# Substitutions in a minibinder against the rhinovirus 1A peptidase C3 domain

The target was the peptidase C3 domain of the human rhinovirus 1A genome polyprotein.

Target sequence: GPEEEFGRSILKNNTCVITTGNGKFTGLGIHDRILIIPTHADPGREVQVNGVHTKVLDSYDLYNRDGVKLEITVIQLDRNEKFRDIRKYIPETEDDYPECNLALSANQDEPTIIKVGDVVSYGNILLSGNQTARMLKYNYPTKSGYCGGVLYKIGQILGIHVGGNGRDGFSAMLLRSYF

Starting binder sequence: MSAAERRKLNLEKAHKRINELYKRIEGKIGAKISAVVDQFESYLVVDKDGDIWAEIYENGKKIQHFLVILYYD

Predicted structure:
Amino acid sequence: GPEEEFGRSILKNNTCVITTGNGKFTGLGIHDRILIIPTHADPGREVQVNGVHTKVLDSYDLYNRDGVKLEITVIQLDRNEKFRDIRKYIPETEDDYPECNLALSANQDEPTIIKVGDVVSYGNILLSGNQTARMLKYNYPTKSGYCGGVLYKIGQILGIHVGGNGRDGFSAMLLRSYF
Amino acid sequence: MSAAERRKLNLEKAHKRINELYKRIEGKIGAKISAVVDQFESYLVVDKDGDIWAEIYENGKKIQHFLVILYYD
């Protein structure tokens, strides 16, 4: 249906497998050569984009007004094909969302969509020893390899997956003003 | 270093200590452990569902309360 079609379009046109020194992650390209990844991917000066070595021209980590990590890192790639501009799908304000999906490119046999259910704005957690703000929580037993996965529902790109405890998963919330 | 910068550094140390203590308490339903790092006193509790919660106090006042997630996915 339309929701799966939206997710497949995002997987095809706006995700890639990013390899860094810390592993393989789903990356979300939002426009031009601008890619969003979890901060813990820690990209350095070069990454692989779908197995192709690519220079990182610029990299910055996002923080809220109180200086707390958002676990979102924005990088500019040197020579990748330009991404379709999807900024219009990123919400302006935080909210709760029923019946969301997680779209995964990395660490899967093939691009995969998982129904993760209802998503709530959660606030702060301590993620791997780092206070991290503006989480979105879903009651789904997420697992290793999911980080960077794109949390979405039809017409809205809500977040990128960053962690979980085997019962609940957490995404870093995306807001249009970040971009 | 200013006092504000030192406080921030000390709080970050307390966060890292909490992450280290997680391993001692993980899976032990109802368990409670605490530690003092500089001016911060931290308490970890494993709730009935197995989730680990941290409370951090400064001068007897709770300044932080959050769920502790040990690992990135």
């Amino acid at each position: 249906g339309p929701e799966e079609e939206f997710g497949r379009s995002i997987l095809k046109n706006n995700t890639c497998v990013i390899t860094t020194g810390n592993g393989k992650f789903t990356g979300l390209g939002i426009h031009d050569r601008i890619l969003i990844i979890p901060t813990h991917a820690d990209p350095g000066r070069e990454v692989q984009v779908n197995g192709v070595h690519t220079k990182v021209l610029d990299s910055y980590d996002l923080y809220n007004r109180d200086g707390v990590k958002l676990e979102i890192t924005v990088i500019q790639l040197d020579r990748n094909e330009k991404f379709r501009d999807i900024r219009k799908y990123i919400p302006e304000t935080e909210d709760d969302y029923p019946e969301c999906n997680l779209a995964l490119s990395a660490n899967q046999d093939e691009p995969t969509i998982i129904k993760v259910g209802d998503v709530v704005s959660y606030g702060n957690i301590l993620l791997s020893g780092n206070q991290t703000a503006r989480m979105l929580k879903y009651n789904y037993p997420t697992k290793s390899g999911y980080c960077g996965g794109v949390l979405y529902k039809i017409g809205q790109i809500l977040g990128i997956h960053v962690g979980g405890n085997g019962r609940d998963g957490f995404s870093a919330m995306l807001l249009r003003s970040y971009f | 270093m200013s006092a504000a910068e030192r406080r921030k550094l000390n709080l970050e140390k307390a966060h890292k200590r909490i992450n280290e203590l997680y391993k001692r308490i993980e899976g032990k339903i109802g368990a409670k452990i605490s530690a003092v790092v500089d001016q911060f006193e931290s308490y970890l509790v494993v709730d009935k569902d197995g989730d680990i919660w941290a409370e951090i106090y400064e001068n007897g006042k709770k300044i932080q309360h959050f769920l502790v997630i040990l690992y990135y996915d």

All structures and binding effects described here were computed rather than measured, and may be mistaken.

## Trial 1: N19Y and D73Y

Asn19, in the binder's first helix, touched target Ser128 and Gly129, while the binder's terminal Asp73 hydrogen-bonded to target Thr142 and His161. Replacing both with tyrosine was expected to weaken binding, so the starting design remained the current lead. Tyr19 bonded to target Ser128 instead of Gly129, and Tyr73 held Thr142 and His161 only through its backbone. Either change could have been responsible.

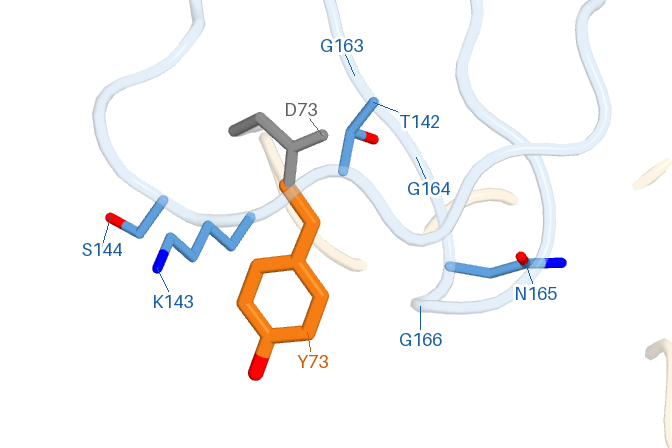
D73Y near target Thr142, Lys143 and Gly164, with the old side chain gray, the new one orange and target residues blue. Dashes in these pictures mark polar contacts in a single prediction; some don't hold up in repeat predictions, and the text doesn't count them.

## Trial 2: F66L and D73Q

Phe66, on the binder's fourth strand against target Ile125 and Leu126, became leucine, and Asp73 became glutamine. The variant's predicted engagement with the target intensified greatly, and it became the current lead. Leu66 touched target Asn124, Leu126 and Gln131. Gln73 kept the bonds to target Thr142 and His161 and added backbone bonds to Tyr146, Cys147 and Val162. This richer network plausibly helped, although neither substitution was tested alone.

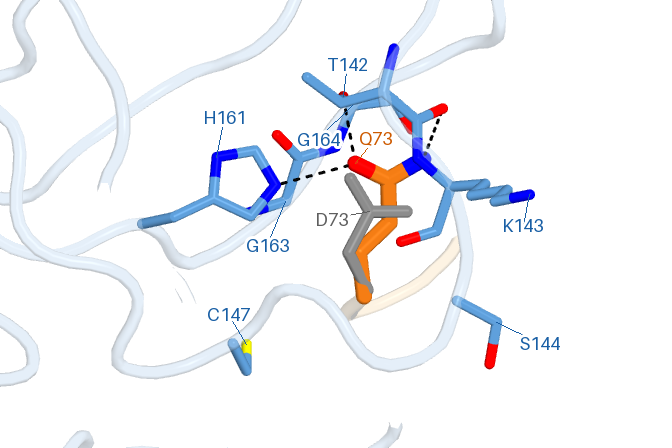
D73Q among target Thr142, Cys147 and His161.

## Trial 3: R7K

Binder Arg7, in the first helix, had no persistent contact with the target. R7K was predicted to disfavor binding and was dropped. Lys7 made no lasting contact either, and binder Leu67 lost touch with target Tyr122, but the contacts offered no direct explanation.

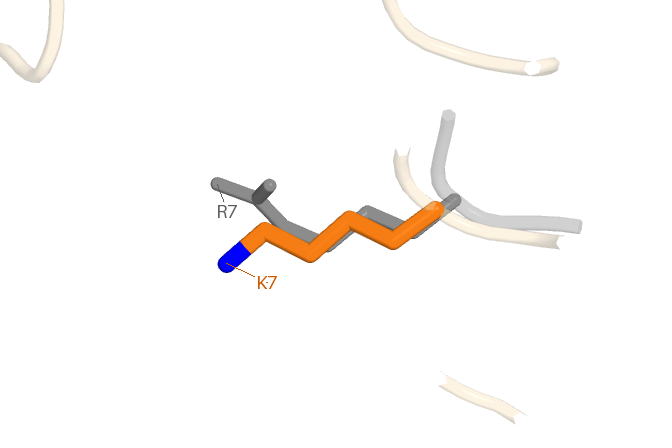
R7K, with no target residue close enough to draw.

## Trial 4: K13E, S42V and Y43H

Binder Lys13 in the first helix and Ser42 and Tyr43 in the second strand all lacked stable target contacts. Against the current lead, the triple substitution likely lost on predicted binding. The new residues also stayed free of the target, but binder His15 and Asn19 shed contacts, suggesting an indirect disturbance of the helix.

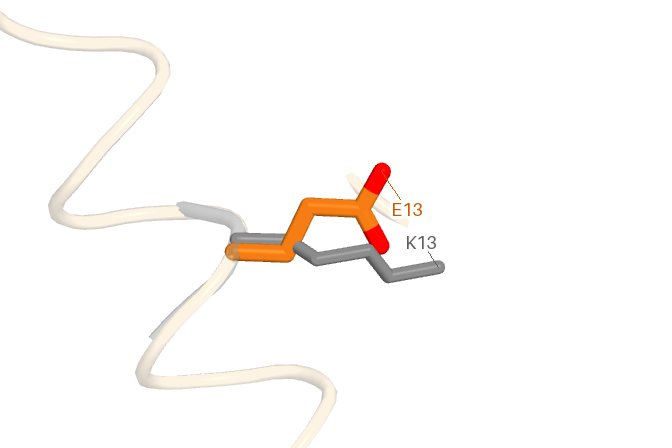
K13E, with no target residue within drawing range.

## Trial 5: G50I and Q73V

Binder Gly50, in the third strand, grazed target Arg167, and binder Gln73 carried the terminal hydrogen-bond network. Taken together, G50I and Q73V appeared to disfavor modelled binding strongly. The variant could not be placed reliably on the target, so its contacts were unknown. Valine cannot form glutamine's side-chain bonds and isoleucine restricts a backbone more than glycine, but both explanations remained conjecture.

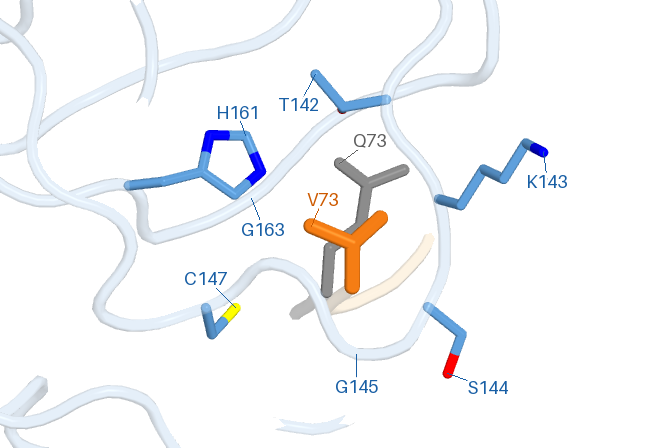
Q73V with target Thr142, Cys147 and His161.

## Trial 6: D51N

Asp51, in the binder's third strand, formed a salt bridge with target Arg167 but lay near the similarly charged Asp168. D51N was expected to leave binding about as it was, and was not kept. Asn51 hydrogen-bonded to Arg167, so relief from repulsion may have offset the lost salt bridge.

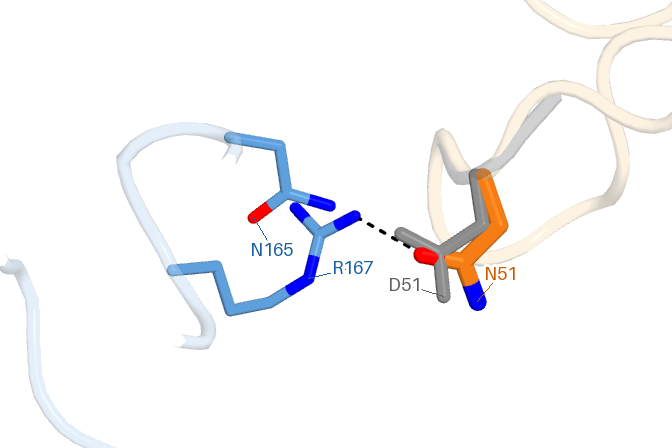
D51N beside target Asn165 and Arg167.

## Trial 7: D51Y

The same binder aspartate, still paired with target Arg167, was next changed to tyrosine. The D51Y variant's modelled engagement likely intensified, making it the current lead. Tyr51 lay against Arg167 and hydrogen-bonded to both it and target Asp168. A longer, neutral side chain apparently turned a repelling neighbor into a partner.

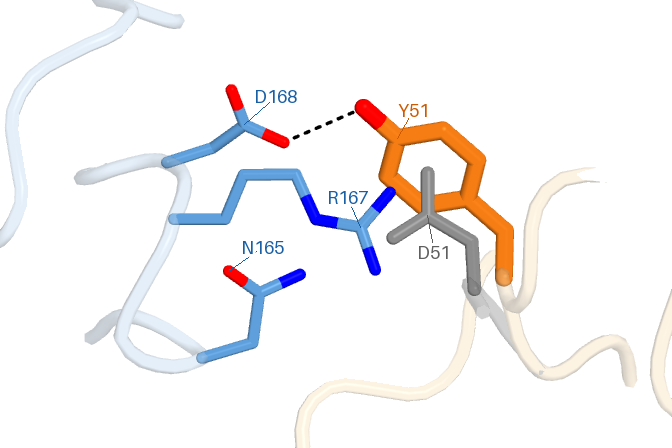
D51Y beside target Asn165, Arg167 and Asp168.

## Trial 8: L67Y, V68Y and Y72T

On the binder's fourth strand, Leu67 touched target Tyr122 and Phe170, and Val68 touched target Leu126. Tyr72, in the binder's tail, rested on target His40, Leu127 and Ser128. Within this binding region, the three substitutions had a roughly neutral predicted influence and were not retained. Tyr67 added bonds to target Asn165 and Asp168, Tyr68 stayed on Leu126, and Thr72 moved toward target Cys147. Binder Tyr51 lost its Asp168 bond, so gains and losses may have cancelled.

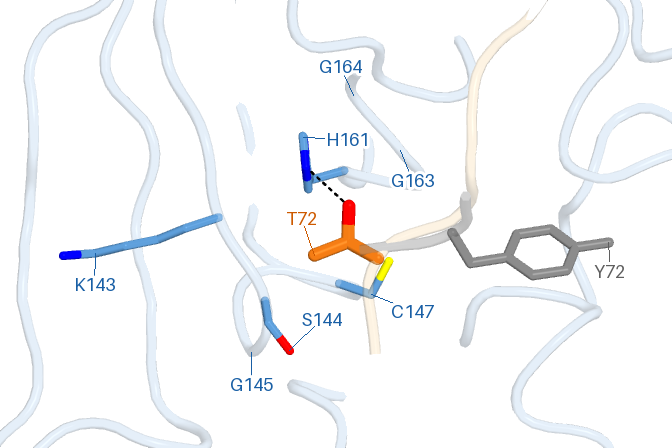
Y72T near target Ser144, Cys147 and His161.

## Trial 9: H15L, G50E and I69L

The binder's helical His15 touched target Leu126 and Gln131, and its Gly50 skirted target Arg167. Its fourth-strand Ile69 nestled among target Ile125, Leu127 and Phe170. Against the current lead, the three substitutions were predicted to lose heavily on binding. Leu15 gave up Gln131, Glu50 hardly reached Arg167, and Leu69 kept isoleucine's partners. Altered branching at position 69 may have fitted poorly, but the contacts singled out no cause.

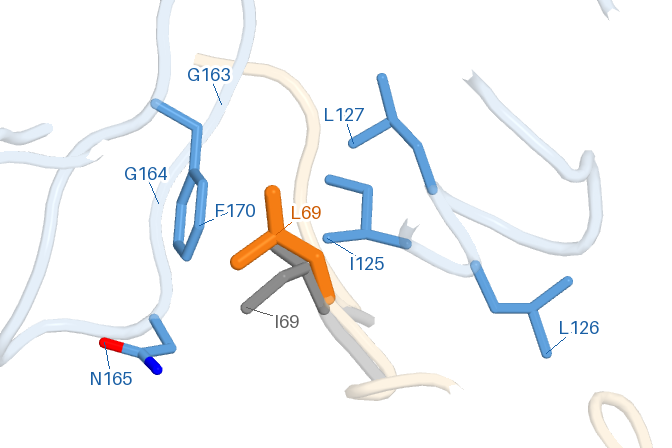
I69L among target Ile125, Leu127 and Phe170.

## Trial 10: D38E, Y51D and L67F

Binder Asp38 occupied a loop without lasting target contact, whereas binder Tyr51 bonded to target Arg167 and Asp168, and binder Leu67 met target Tyr122 and Phe170. Taken as a set, the substitutions appeared to disfavor computed binding. Glu38 remained unengaged and Phe67 kept leucine's contacts. Asp51 restored the salt bridge but lost tyrosine's packing and Asp168 bond, making it the likeliest cause.

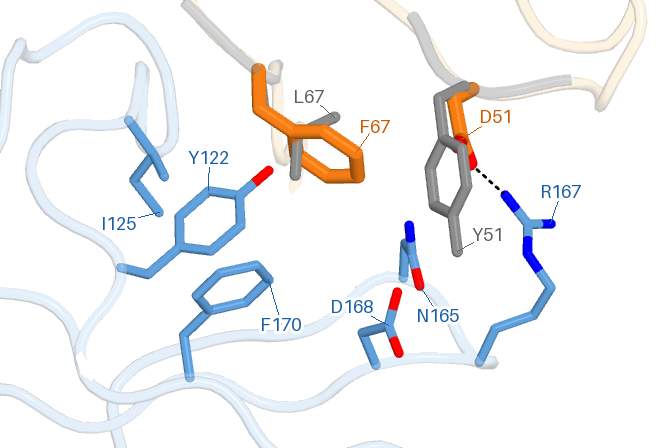
L67F and Y51D near target Tyr122, Arg167, Asp168 and Phe170.

## Trial 11: R24Q, I56V and Q73F

Binder Arg24 in the first helix and Ile56 in the third strand had no regular target partners, while the side chain of binder Gln73 bonded to target Thr142 and His161. The three substitutions were expected to improve binding, and gave the new current lead. Gln24 and Val56 gained no contacts. Phe73 bonded to Thr142 and His161 through its backbone and lay against target Gly164, Asn165 and Gly166. Covering this glycine-rich surface may have helped, although the other substitutions could have acted through the fold, and the similar Tyr73 had not brought a gain when paired with N19Y.

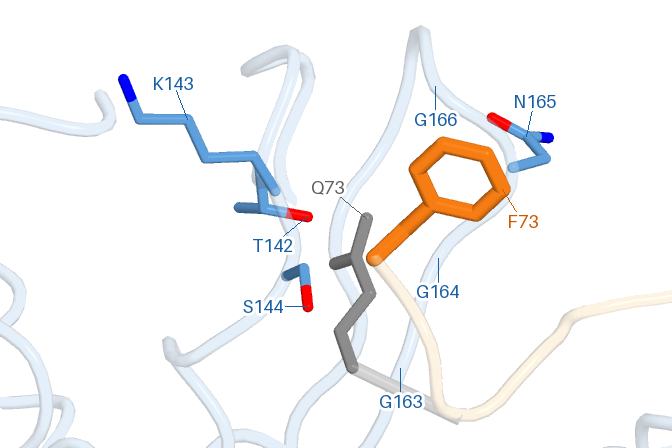
Q73F near target Thr142, Gly164, Asn165 and Gly166.

## Trial 12: N19S and Y51Q

Binder Asn19 lay against target Ser128 and Gly129, and binder Tyr51 spanned target Arg167 and Asp168. With N19S and Y51Q, predicted engagement likely remained steady, and the current lead stood. Ser19 preserved the hydrogen bond to Gly129, while Gln51 found target Asn165, perhaps compensating for the lost packing.

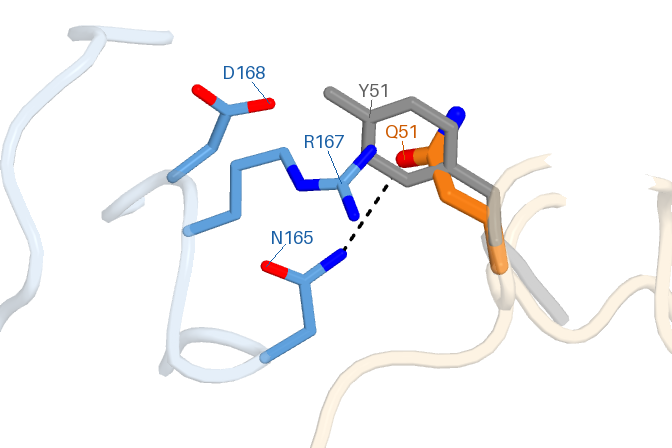
Y51Q beside target Asn165, Arg167 and Asp168.

## Trial 13: I18F and I69M

The binder's helical Ile18 only brushed target Leu126, while its Ile69 sat against target Ile125, Leu127 and Phe170. I18F and I69M, within the binding region, were predicted to disfavor binding strongly. Phe18 reached Leu126, but Met69 lost target Ile125, Gly163 and Asn165 despite keeping its backbone bonds. Together with the I69L variant, this suggested a preference for isoleucine's shape, though neither substitution was isolated.

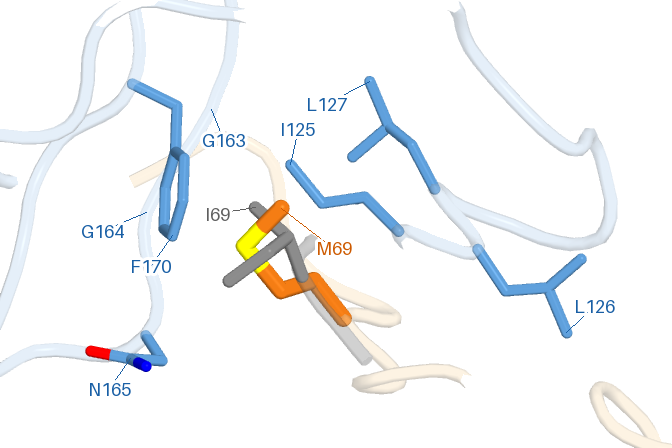
I69M among target Ile125, Leu127, Asn165 and Phe170.

## Trial 14: L9A, D49Y and F73Q

The binder's helical Leu9 had no consistent target contact, its loop residue Asp49 made a backbone bond to target Arg167, and its Phe73 covered target Gly164 to Gly166. Against the current lead, the substitutions probably lost on predicted binding, though with some doubt. Ala9 gained no contact, Tyr49 kept the backbone bond, and Gln73 recovered its earlier network. The result tentatively supported phenylalanine's packing over glutamine's additional hydrogen bonds.

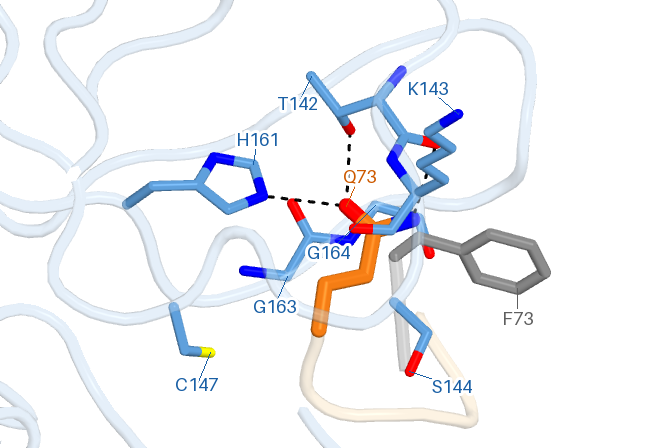
F73Q among target Thr142, Cys147 and His161.

## Trial 15: A54W, L66Y and Y71S

Binder Ala54, in the third strand, scarcely reached target Leu126, which binder Leu66 also touched. In the current lead's tail, Tyr71 lay against target His40, Leu127 and Ser128 and bonded to Asn130. Taken together, the substitutions appeared to disfavor modelled binding sharply. Trp54 met Leu126 and Tyr66 added a bond to target Gln131, but binder His15 lost both those partners, suggesting crowding. Ser71 exchanged all of tyrosine's contacts for a backbone bond to target Gly164, another plausible cost.

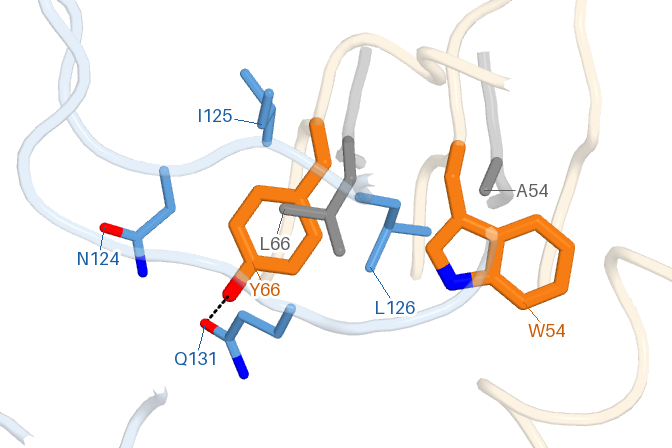
L66Y and A54W near target Asn124, Ile125, Leu126 and Gln131.

## Trial 16: Y51D

Binder Tyr51, resting on target Arg167 and bonded to Asp168, was returned to aspartate. Y51D was expected to weaken binding and was discarded. Asp51 bonded to target Asn165 and formed a salt bridge with Arg167, but again faced Asp168's negative charge. Repulsion and lost packing apparently outweighed those gains.

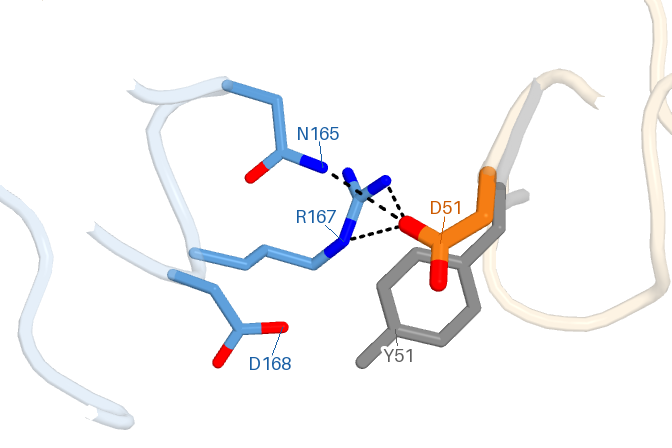
Y51D beside target Asn165, Arg167 and Asp168.

## The final design: R24Q, D51Y, I56V, F66L and D73F

The best design came from trial 11. Its interface was modelled with confidence, and it was predicted to bind far better than the starting binder.

Final binder sequence: MSAAERRKLNLEKAHKRINELYKQIEGKIGAKISAVVDQFESYLVVDKDGYIWAEVYENGKKIQHLLVILYYF

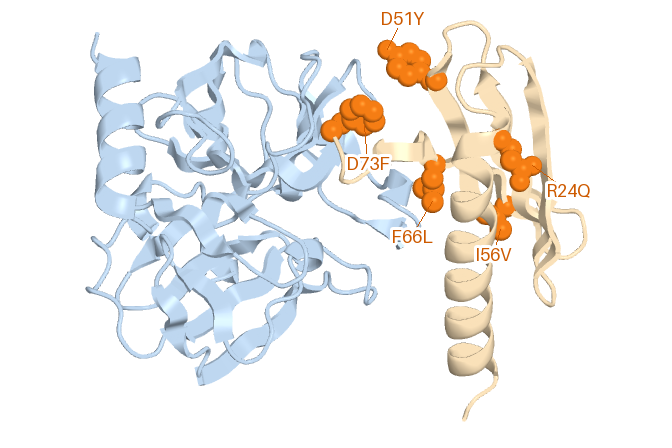
The final complex, with the target pale blue, the binder pale orange and side chains that differ from the start shown as orange spheres.

The predictions favored a binder strand whose Leu67 and Ile69 paired with the target backbone at Leu126 and Ser128. Isoleucine appeared best suited to position 69, against target Ile125, Leu127 and Phe170, while binder His15, Leu66 and Val68 surrounded target Leu126. In the tail, the preferred design placed an aromatic residue at position 71 against target His40, and phenylalanine at position 73 over target Gly164 to Gly166, with glutamine a plausible second choice. The clearest evidence concerned binder position 51, which favored a long, neutral hydrogen-bonding side chain: tyrosine, or possibly glutamine.

The predictions argued against aspartate at binder position 51. Less certainly, because the substitutions came in groups, they also disfavored leucine or methionine at 69, serine at 71, valine at 73, replacement of binder Gly50, and added bulk at 18, 54 and 66. Even binder positions without target contacts, such as Arg7, could not be assumed free to change.